# A helical minibinder against phosphoheptose isomerase

The target was a phosphoheptose isomerase from the Terrabacteria group, or possibly one domain of it: MPDADPERQSEEAQLDEHIALAAALKPLIPDVARVGDRISRALEEGGRVYTFGNGGSAADAQHLAAELIGRFRRERRSLPAVALSADPSVVTAIANDYGYEDVFARQIEAFATHADVVVGWSTSGNSENVVRGLRAAREAGATTVLFAGGDGGPARAHADLVLVVPSTKTARIQEMHLLLLHLISERIDAWAASTARASMDRELPVEGSAQRGE

The starting design was a minibinder of 73 residues: SVEELKDRIEYLRYLIKQVQAAQAEVEAEIANAEDTTSEEYKFLLRIDKALTAIIILLLERIIELKKELEAAQ

Predicted starting complex, target first:
């Protein structure tokens, strides 16, 4: 019976840990803003976002790509992003011919440039395919971002920007990664929407301007 | 490598300091509470306890890394 298992946390205790961990992220908010702004700058300059992870972190990578191509909350133009775990033909071909540890790095080698931002997701920071993907991205001159937990693991050495959730519990880390993803998506939405408004303002006639003539 | 393990340990110490900063805010609210029987007060006590548990988990990770560091030297 689940309630009688002495090694199991209650649902309430798990929820309390989630809430406490969210509060512990407050000091990391400047880093969240920095990541959002760096992505917006790259997109403004014609770059693209590439993103990847494994398991639940592959879902986070796809979620970020969906938020950029679609939108989070505000109407704005689509933004270029690709989740590298999403094409099973590519993933299985690389895994079969080169090894699973190279599934992201090989795609990064083909696509990434210095104009791009590459986002890796690994709750432990130990996932070899994420480590190699970020290393390849840095070698291509792209800006690298890591979402992780624990101590950031070996992956942290290859990231220009990091968001490390201060926990060793995968479930709690991934809950916080989703929160951080939405904060960043909202910030990027706001940037993209303000840029669209500025463009519309420049195209509108200047009200009451007789100096411009007829 | 030995340098990698040392760097990870130092980064965990940084993260513990960040959690402690957040905990200090919760503990200040607990200390300033006017109604120690309220559900809000009881909630703050549970969150403070959970923040302590998070710090303990990070400390346990440091102990593990220190054992690896000792074995690598």
């Amino acid at each position: 019976m689940p309630d009688a298992d002495p090694e199991r946390q209650s649902e309430e205790a798990q929820l309390d840990e989630h809430i406490a961990l969210a509060a512990a992220l407050k000091p990391l908010i400047p880093d969240v803003a920095r990541v959002g702004d760096r992505i917006s700058r790259a997109l403004e300059e014609g770059g693209r976002v590439y993103t990847f992870g494994n398991g639940g972190s592959a879902a986070d990578a796809q979620h970020l790509a969906a938020e950029l191509i679609g939108r989070f909350r505000r109407e704005r133009r689509s933004l270029p992003a690709v989740a590298l775990s999403a094409d099973p033909s590519v993933v299985t071909a690389i895994a079969n011919d080169y090894g699973y540890e190279d599934v992201f790095a090989r795609q990064i080698e083909a696509f990434a440039t210095h104009a791009d931002v590459v986002v890796g997701w690994s709750t432990s920071g130990n996932s070899e395919n994420v480590v190699r993907g970020l290393r390849a991205a840095r070698e291509a001159g792209a800006t690298t971002v890591l979402f992780a937990g624990g101590d950031g693991g070996p992956a942290r050495a290859h990231a220009d920007l990091v968001l490390v959730v201060p926990s060793t519990k995968t479930a709690r880390i991934q809950e916080m990664h989703l929160l951080l993803l939405h904060l960043i998506s909202e910030r990027i939405d706001a940037w993209a929407a303000s840029t669209a408004r500025a463009s519309m303002d420049r195209e509108l006639p200047v009200e009451g301007s007789a100096q411009r003539g007829e | 490598s030995v340098e990698e393990l040392k760097d990870r340990i130092e980064y965990l110490r940084y993260l513990i300091k960040q959690v402690q900063a957040a905990q200090a805010e919760v503990e200040a609210e607990i200390a300033n509470a006017e109604d120690t029987t309220s559900e809000e007060y009881k909630f703050l006590l549970r969150i403070d306890k959970a923040l302590t548990a998070i710090i303990i988990l990070l400390l346990e990770r440091i102990i593990e890394l220190k054992k690896e560091l000792e074995a690598a030297q």

Every structure and outcome described here was predicted by computation, and none was measured.

The site on the target combined a helical stretch from E12 to P27, a loop and helix from G150 to R156, and a strand and loop from V164 to K169. The binder laid two helices across it. Each mutant was made from, and compared with, the best design so far, called the template.

## Contacts across both helices

The first mutant combined D to E at position 7 with L to I at position 58. In the binder, D7 had formed a salt bridge with target R156, and L58 had rested against target P166. For this pair, predicted binding worsened greatly. No reliable pose emerged, so the contacts offered no explanation, and neither conservative mutation could be blamed alone. The template stayed.

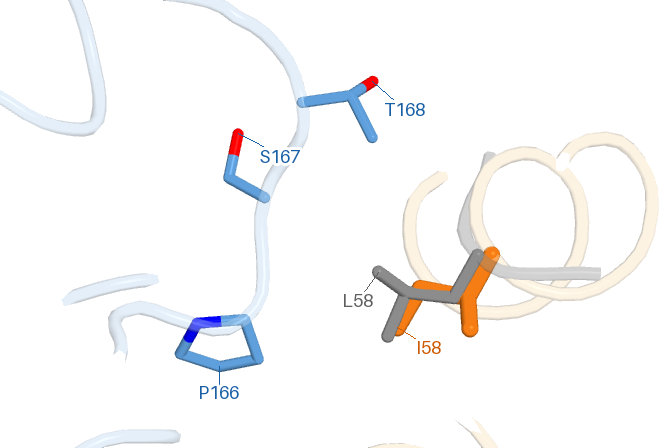
L to I at position 58, with the mutant laid onto the template's pose, the old side chain gray, the new one orange, and target P166, S167 and T168 blue. Each close-up shows one of several predicted models, with close polar atoms joined by dashes; the text follows the consensus of the predictions, so the two can differ.

The next mutant paired Q to W at position 18 with R to P at position 46. Binder Q18 had touched target P27, and R46 had made a salt bridge with target D16. Carrying these mutations, the binder was expected to attach far less firmly. It could not be placed with confidence and was set aside. Proline may have disrupted the second helix, but its effect could not be separated from that of the bulky tryptophan.

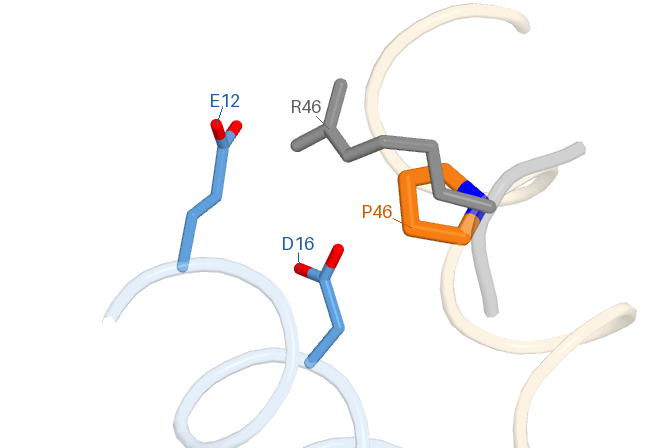
R to P at position 46, laid onto the template's pose, with target E12 and D16.

## Along the first helix

L to Q at position 15 replaced a leucine that had only grazed target G150, V164 and P166. The change helped predicted binding, and the mutant became the template. Q15 formed a hydrogen bond to the backbone of target V164 and lay against P166, although binder V19 lost contact with target A24. The amide probably satisfied a backbone group to which leucine could offer no partner.

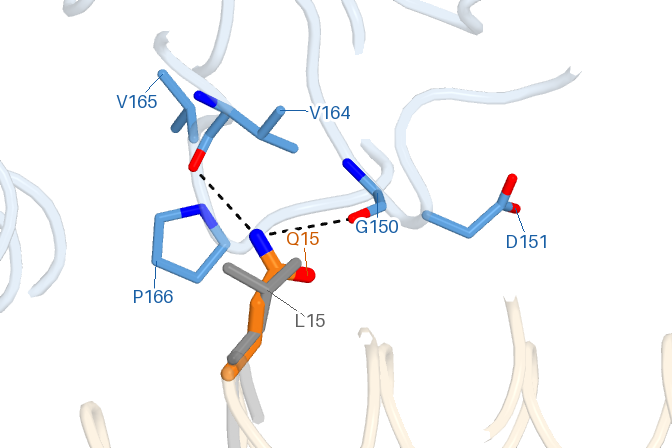
L to Q at position 15, with target G150, D151, V164, V165 and P166.

R to L at position 8 removed an arginine that had lain against target D151 and G153 and paired with the charge of D151. This mutant's computed affinity decreased sharply, and it was dropped. No dependable pose remained. A hydrocarbon side chain was presumably a poor substitute for a positive charge beside the acidic loop.

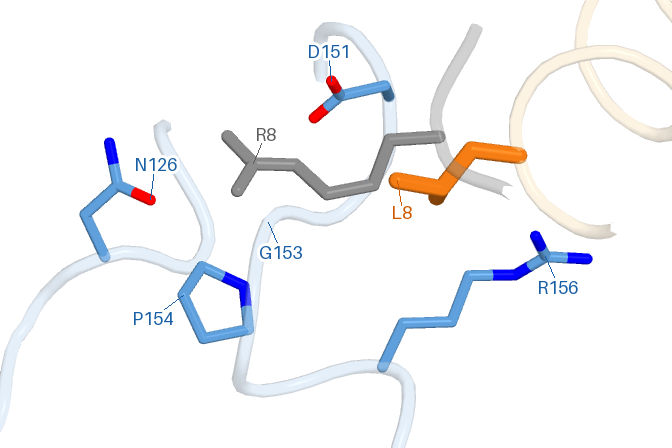
R to L at position 8, with target N126, D151, G153, P154 and R156.

V to L at position 19 enlarged a side chain resting on target P166. Here, predicted binding held about level, and the template was kept. L19 met the same proline, and binder L58 gained contact with target S167. Either aliphatic residue seemed adequate for covering the ring.

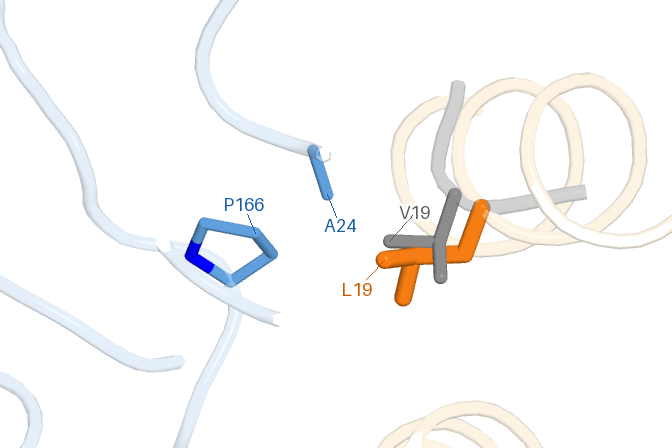
V to L at position 19, with target A24 and P166.

Q to N at position 18 shortened the amide side chain beside target P27. With asparagine, the binder was predicted to attach far more firmly, and this mutant became the template. N18 still touched P27, so its contacts did not explain the size of the gain.

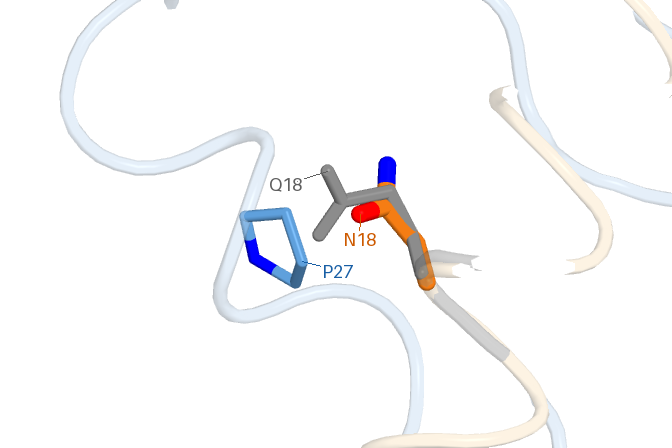
Q to N at position 18, with target P27.

Q to L at position 15 restored the starting residue there. In the template, Q15 had hydrogen-bonded to the backbone of target G150 and V164 and touched P166. The change hurt modelled binding badly, so glutamine stayed. L15 found no lasting contact and the pose shifted, parting binder R8 from target G153, binder L12 from target G150, and binder A50 from target D16. The backbone hydrogen bonds appeared to hold the whole binder in register.

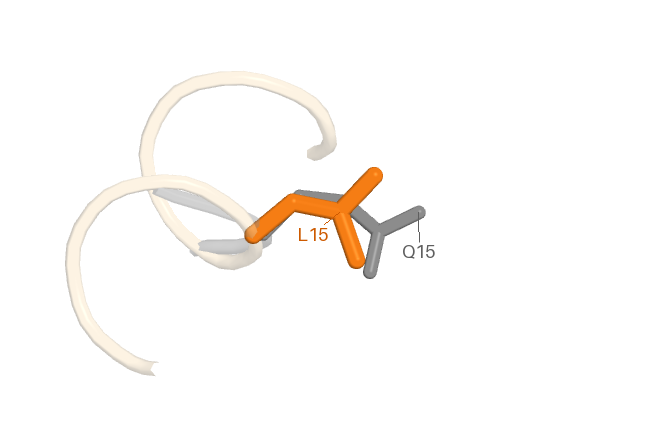
Q to L at position 15, with the template laid onto the new pose and no target residue near enough to draw.

## Along the second helix

F to L at position 43 came with L to F at position 51. The old residues had contacted target I19 and A20, respectively. The mutant's predicted affinity was roughly maintained, and it was not adopted. L43 merely brushed target D16, while F51 stayed on A20. Binder R46 reached target E12, and contact with target E17 passed from binder I54 to A50. The mutations might each have been neutral, or might have offset one another.

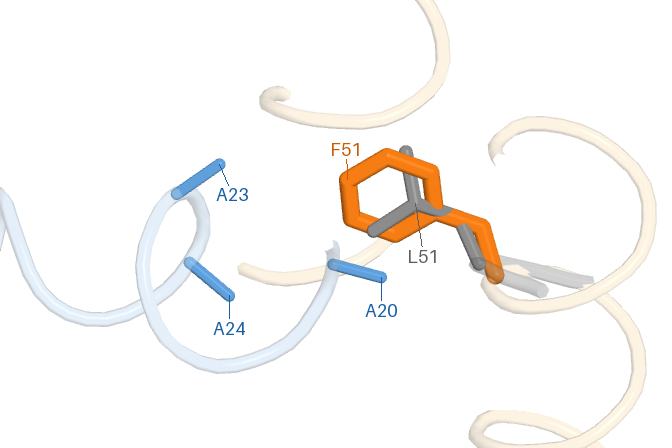
L to F at position 51, with target A20, A23 and A24.

L to A at position 57 trimmed a leucine that had leaned on target K169. After this truncation, computed binding held, and the template was unchanged. A57 only skimmed target T168, while binder R61 and L65 lost contact with target T168 and D151, respectively. The leucine's bulk apparently contributed little.

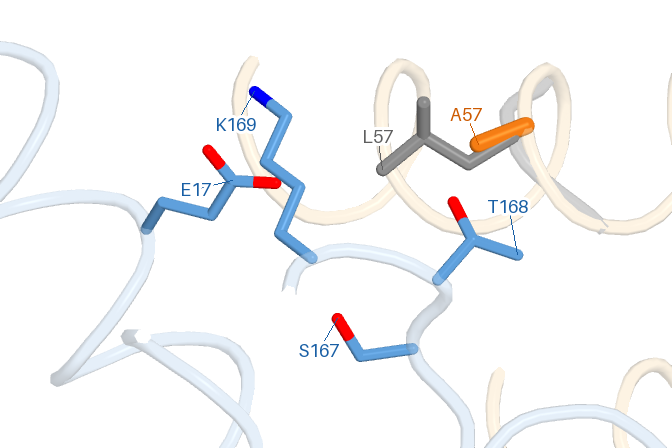
L to A at position 57, with target E17, S167, T168 and K169.

F to L at position 43 was then combined with R to K at position 46. Binder F43 had covered target I19, and R46 had formed salt bridges with target E12 and D16. Carrying both mutations, the binder was expected to attach much less firmly, and neither was kept. L43 had no stable partner, and K46 retained the bridge to E12 but touched D16 without bridging it. Lysine may have been unable to span the acids as arginine's broad guanidinium group did, although the lost I19 contact could also have mattered.

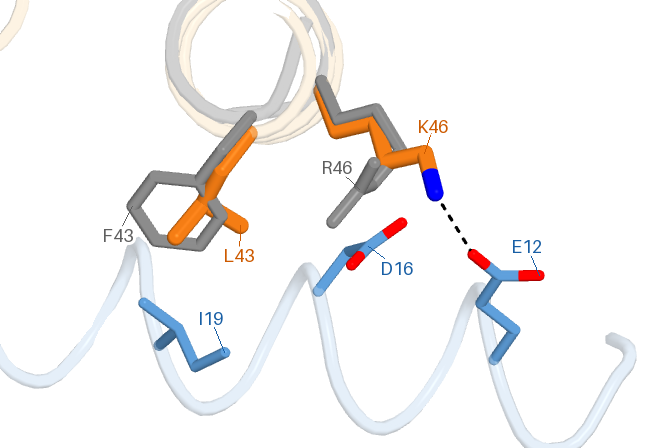
R to K at position 46 and F to L at position 43, with target E12, D16 and I19.

L to Q at position 57 put an amide where leucine had met target K169. The change was about neutral for predicted binding and was not carried forward. Q57 kept that contact and added hydrogen bonds to target E17 and T168, including the backbone of T168. These bonds may only have repaid the cost of displacing water.

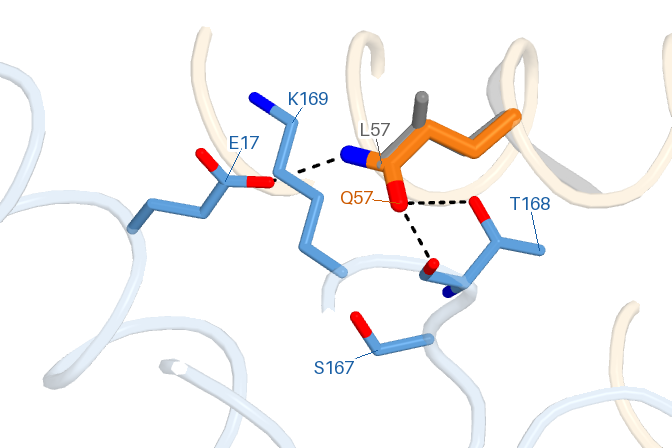
L to Q at position 57, with target E17, S167, T168 and K169.

L to V at position 57 exchanged the same leucine beside target K169 for a shorter, beta-branched residue. This mutant's modelled affinity decreased, and leucine remained. V57 lay against target T168 instead, and binder L65 lost target D151. Since alanine had been tolerated despite similar losses, size was an unlikely cause. More plausibly, valine suited the helix less well than leucine, alanine or glutamine.

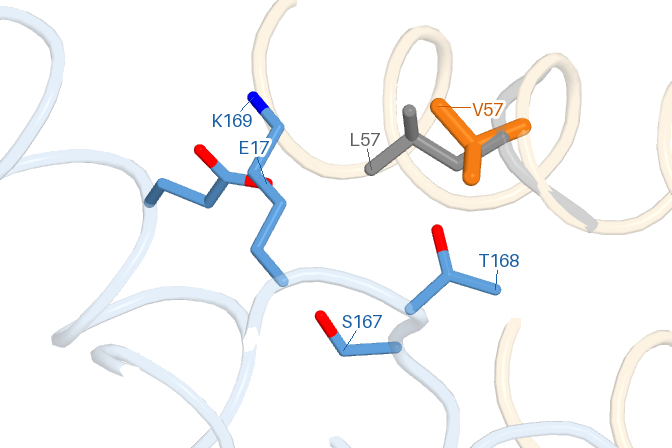
L to V at position 57, with target E17, S167, T168 and K169.

## Aromatic and charged contacts

Y to F at position 11 was made together with L to F at position 51. Binder Y11 had nestled among target D151, R156 and V164, and L51 had touched target A20. For this combination, predicted binding improved, and both mutations entered the template. Each phenylalanine kept its predecessor's partners, and contact with target E17 again moved from binder I54 to A50. The contacts did not account for the gain, and neither mutation was tested alone.

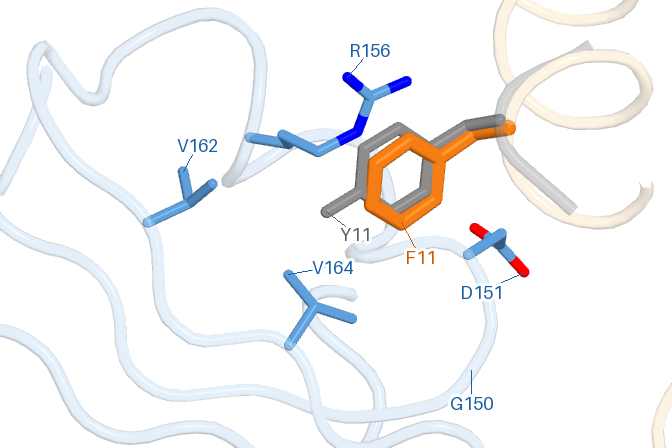
Y to F at position 11, with target G150, D151, R156, V162 and V164.

F to D at position 11 replaced the ring lying against target D151, R156 and V164 with a small acid. With aspartate, the binder was predicted to attach far less firmly, so F11 stayed. D11 formed a salt bridge with target R156, but binder D7 lost its own. Binder L12 also left target G150, and Q15 lost its bond to target V164. The new ion pair seemed a poor exchange for the ring's broad surface, and target D151 may have repelled the added charge.

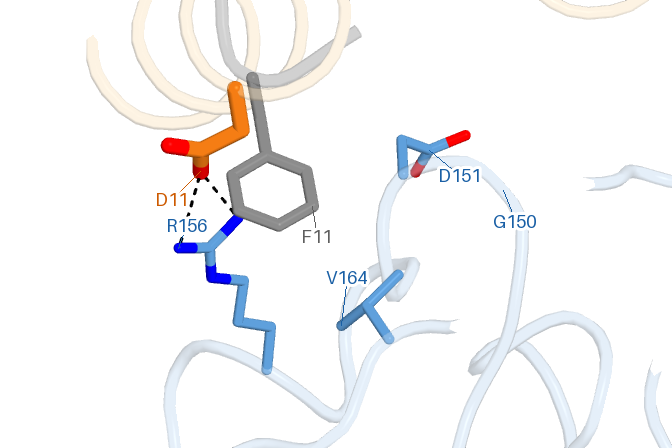
F to D at position 11, with target G150, D151, R156 and V164.

R to L at position 46 accompanied L to Q at position 58. Binder R46 had bridged target E12 and D16, and L58 had sat against target P166 and S167. The double change severely hurt computed binding and was discarded. L46 scarcely reached target I19, and Q58 only grazed P166. The first helix gained contacts with target P154, V162 and R156 but lost those with G150 and G153. Lost charge pairing and lost nonpolar packing could each have contributed.

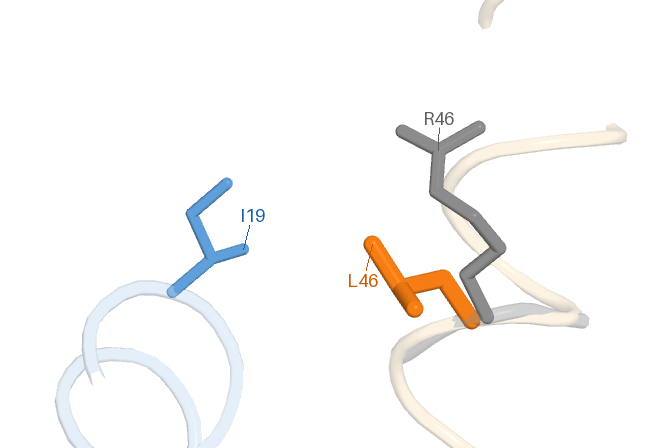
R to L at position 46, with the template laid onto the new pose and target I19 drawn.

R to T at position 8 shortened the residue that had touched target G153 and formed a salt bridge with D151. The mutant's predicted affinity decreased greatly, and arginine was retained. T8 touched D151 without the bridge, and binder L12, R61 and L65 lost contacts with target G150, T168 and D151, respectively. As with leucine here, the result suggested a need for arginine's reach and charge.

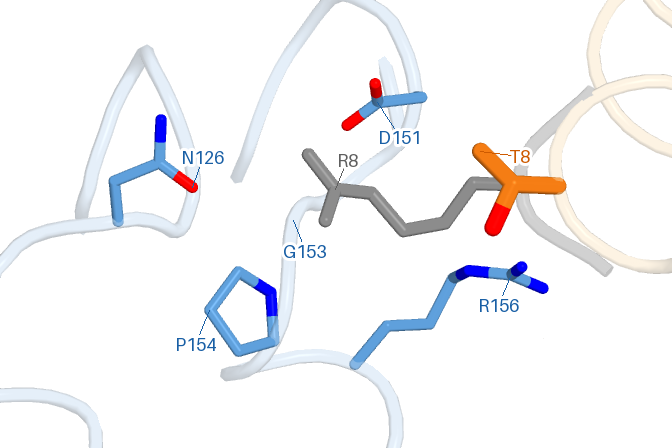
R to T at position 8, with target N126, D151, G153, P154 and R156.

F to Y at position 51 added a hydroxyl to the ring on target A20. In this case modelled binding held, and the template stood. Y51 stayed on A20 and hydrogen-bonded to its backbone, but binder I47 and I54 lost contact with that alanine. The gain and the losses may have cancelled.

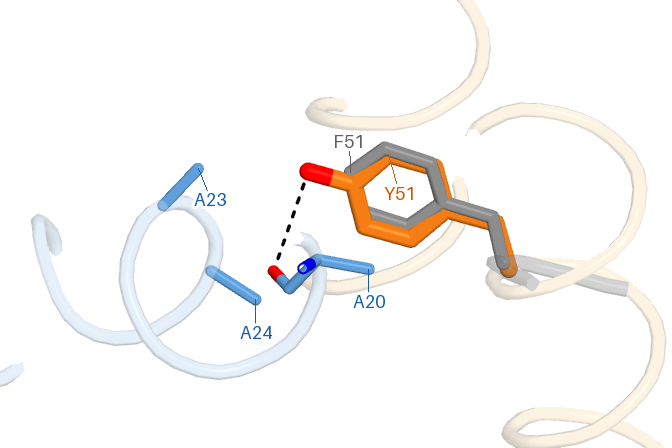
F to Y at position 51, with target A20, A23 and A24.

D to Q at position 7 removed the charge that had paired with target R156. Carrying glutamine, the binder was expected to attach about as firmly, and the mutation was not taken up. Q7 made no persistent contact, and binder Q15 lost its bond to target G150. Both the salt bridge and that bond therefore appeared dispensable in this template.

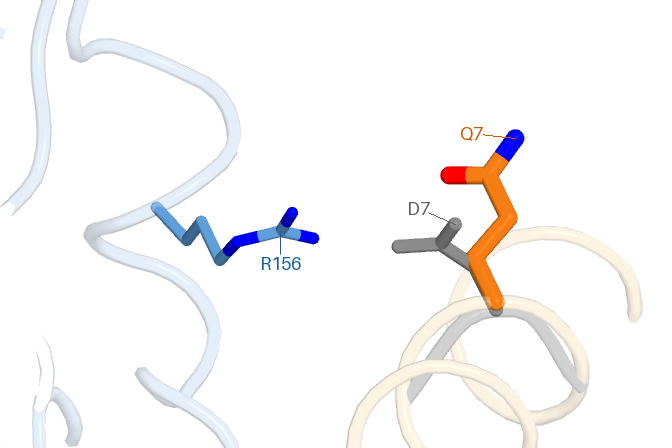
D to Q at position 7, with target R156.

## The interface as a whole

The best design carried Y to F at position 11, L to Q at position 15, Q to N at position 18 and L to F at position 51. It was predicted to bind far better than the starting design, with a confidently modelled interface.

Its sequence was: SVEELKDRIEFLRYQIKNVQAAQAEVEAEIANAEDTTSEEYKFLLRIDKAFTAIIILLLERIIELKKELEAAQ

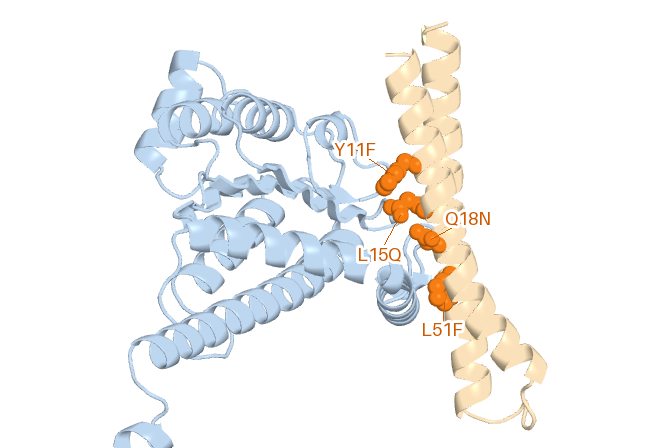
The final complex, with the target pale blue, the binder pale orange and the side chains that differ from the start as orange spheres.

On the binder's first helix, the predictions favored arginine at position 8 to pair with target D151, an aromatic ring at 11 against target D151, R156 and V164, and glutamine at 15 to bond with the target backbone, especially at V164. They strongly preferred asparagine to glutamine at 18, for reasons the contacts left open. On the second helix, they favored keeping arginine at 46 between target E12 and D16 and leucine at 58 on target P166, although that evidence came only from double mutants.

Other binder positions allowed more freedom: aspartate or glutamine at 7, valine or leucine at 19, phenylalanine or tyrosine at 51, and leucine, alanine or glutamine at 57. The predictions argued against leucine or threonine at 8, aspartate at 11, leucine at 15 and valine at 57, and, less directly, against proline within the second helix. An added hydrogen bond or salt bridge did not by itself improve predicted binding, particularly where it came at the expense of existing packing.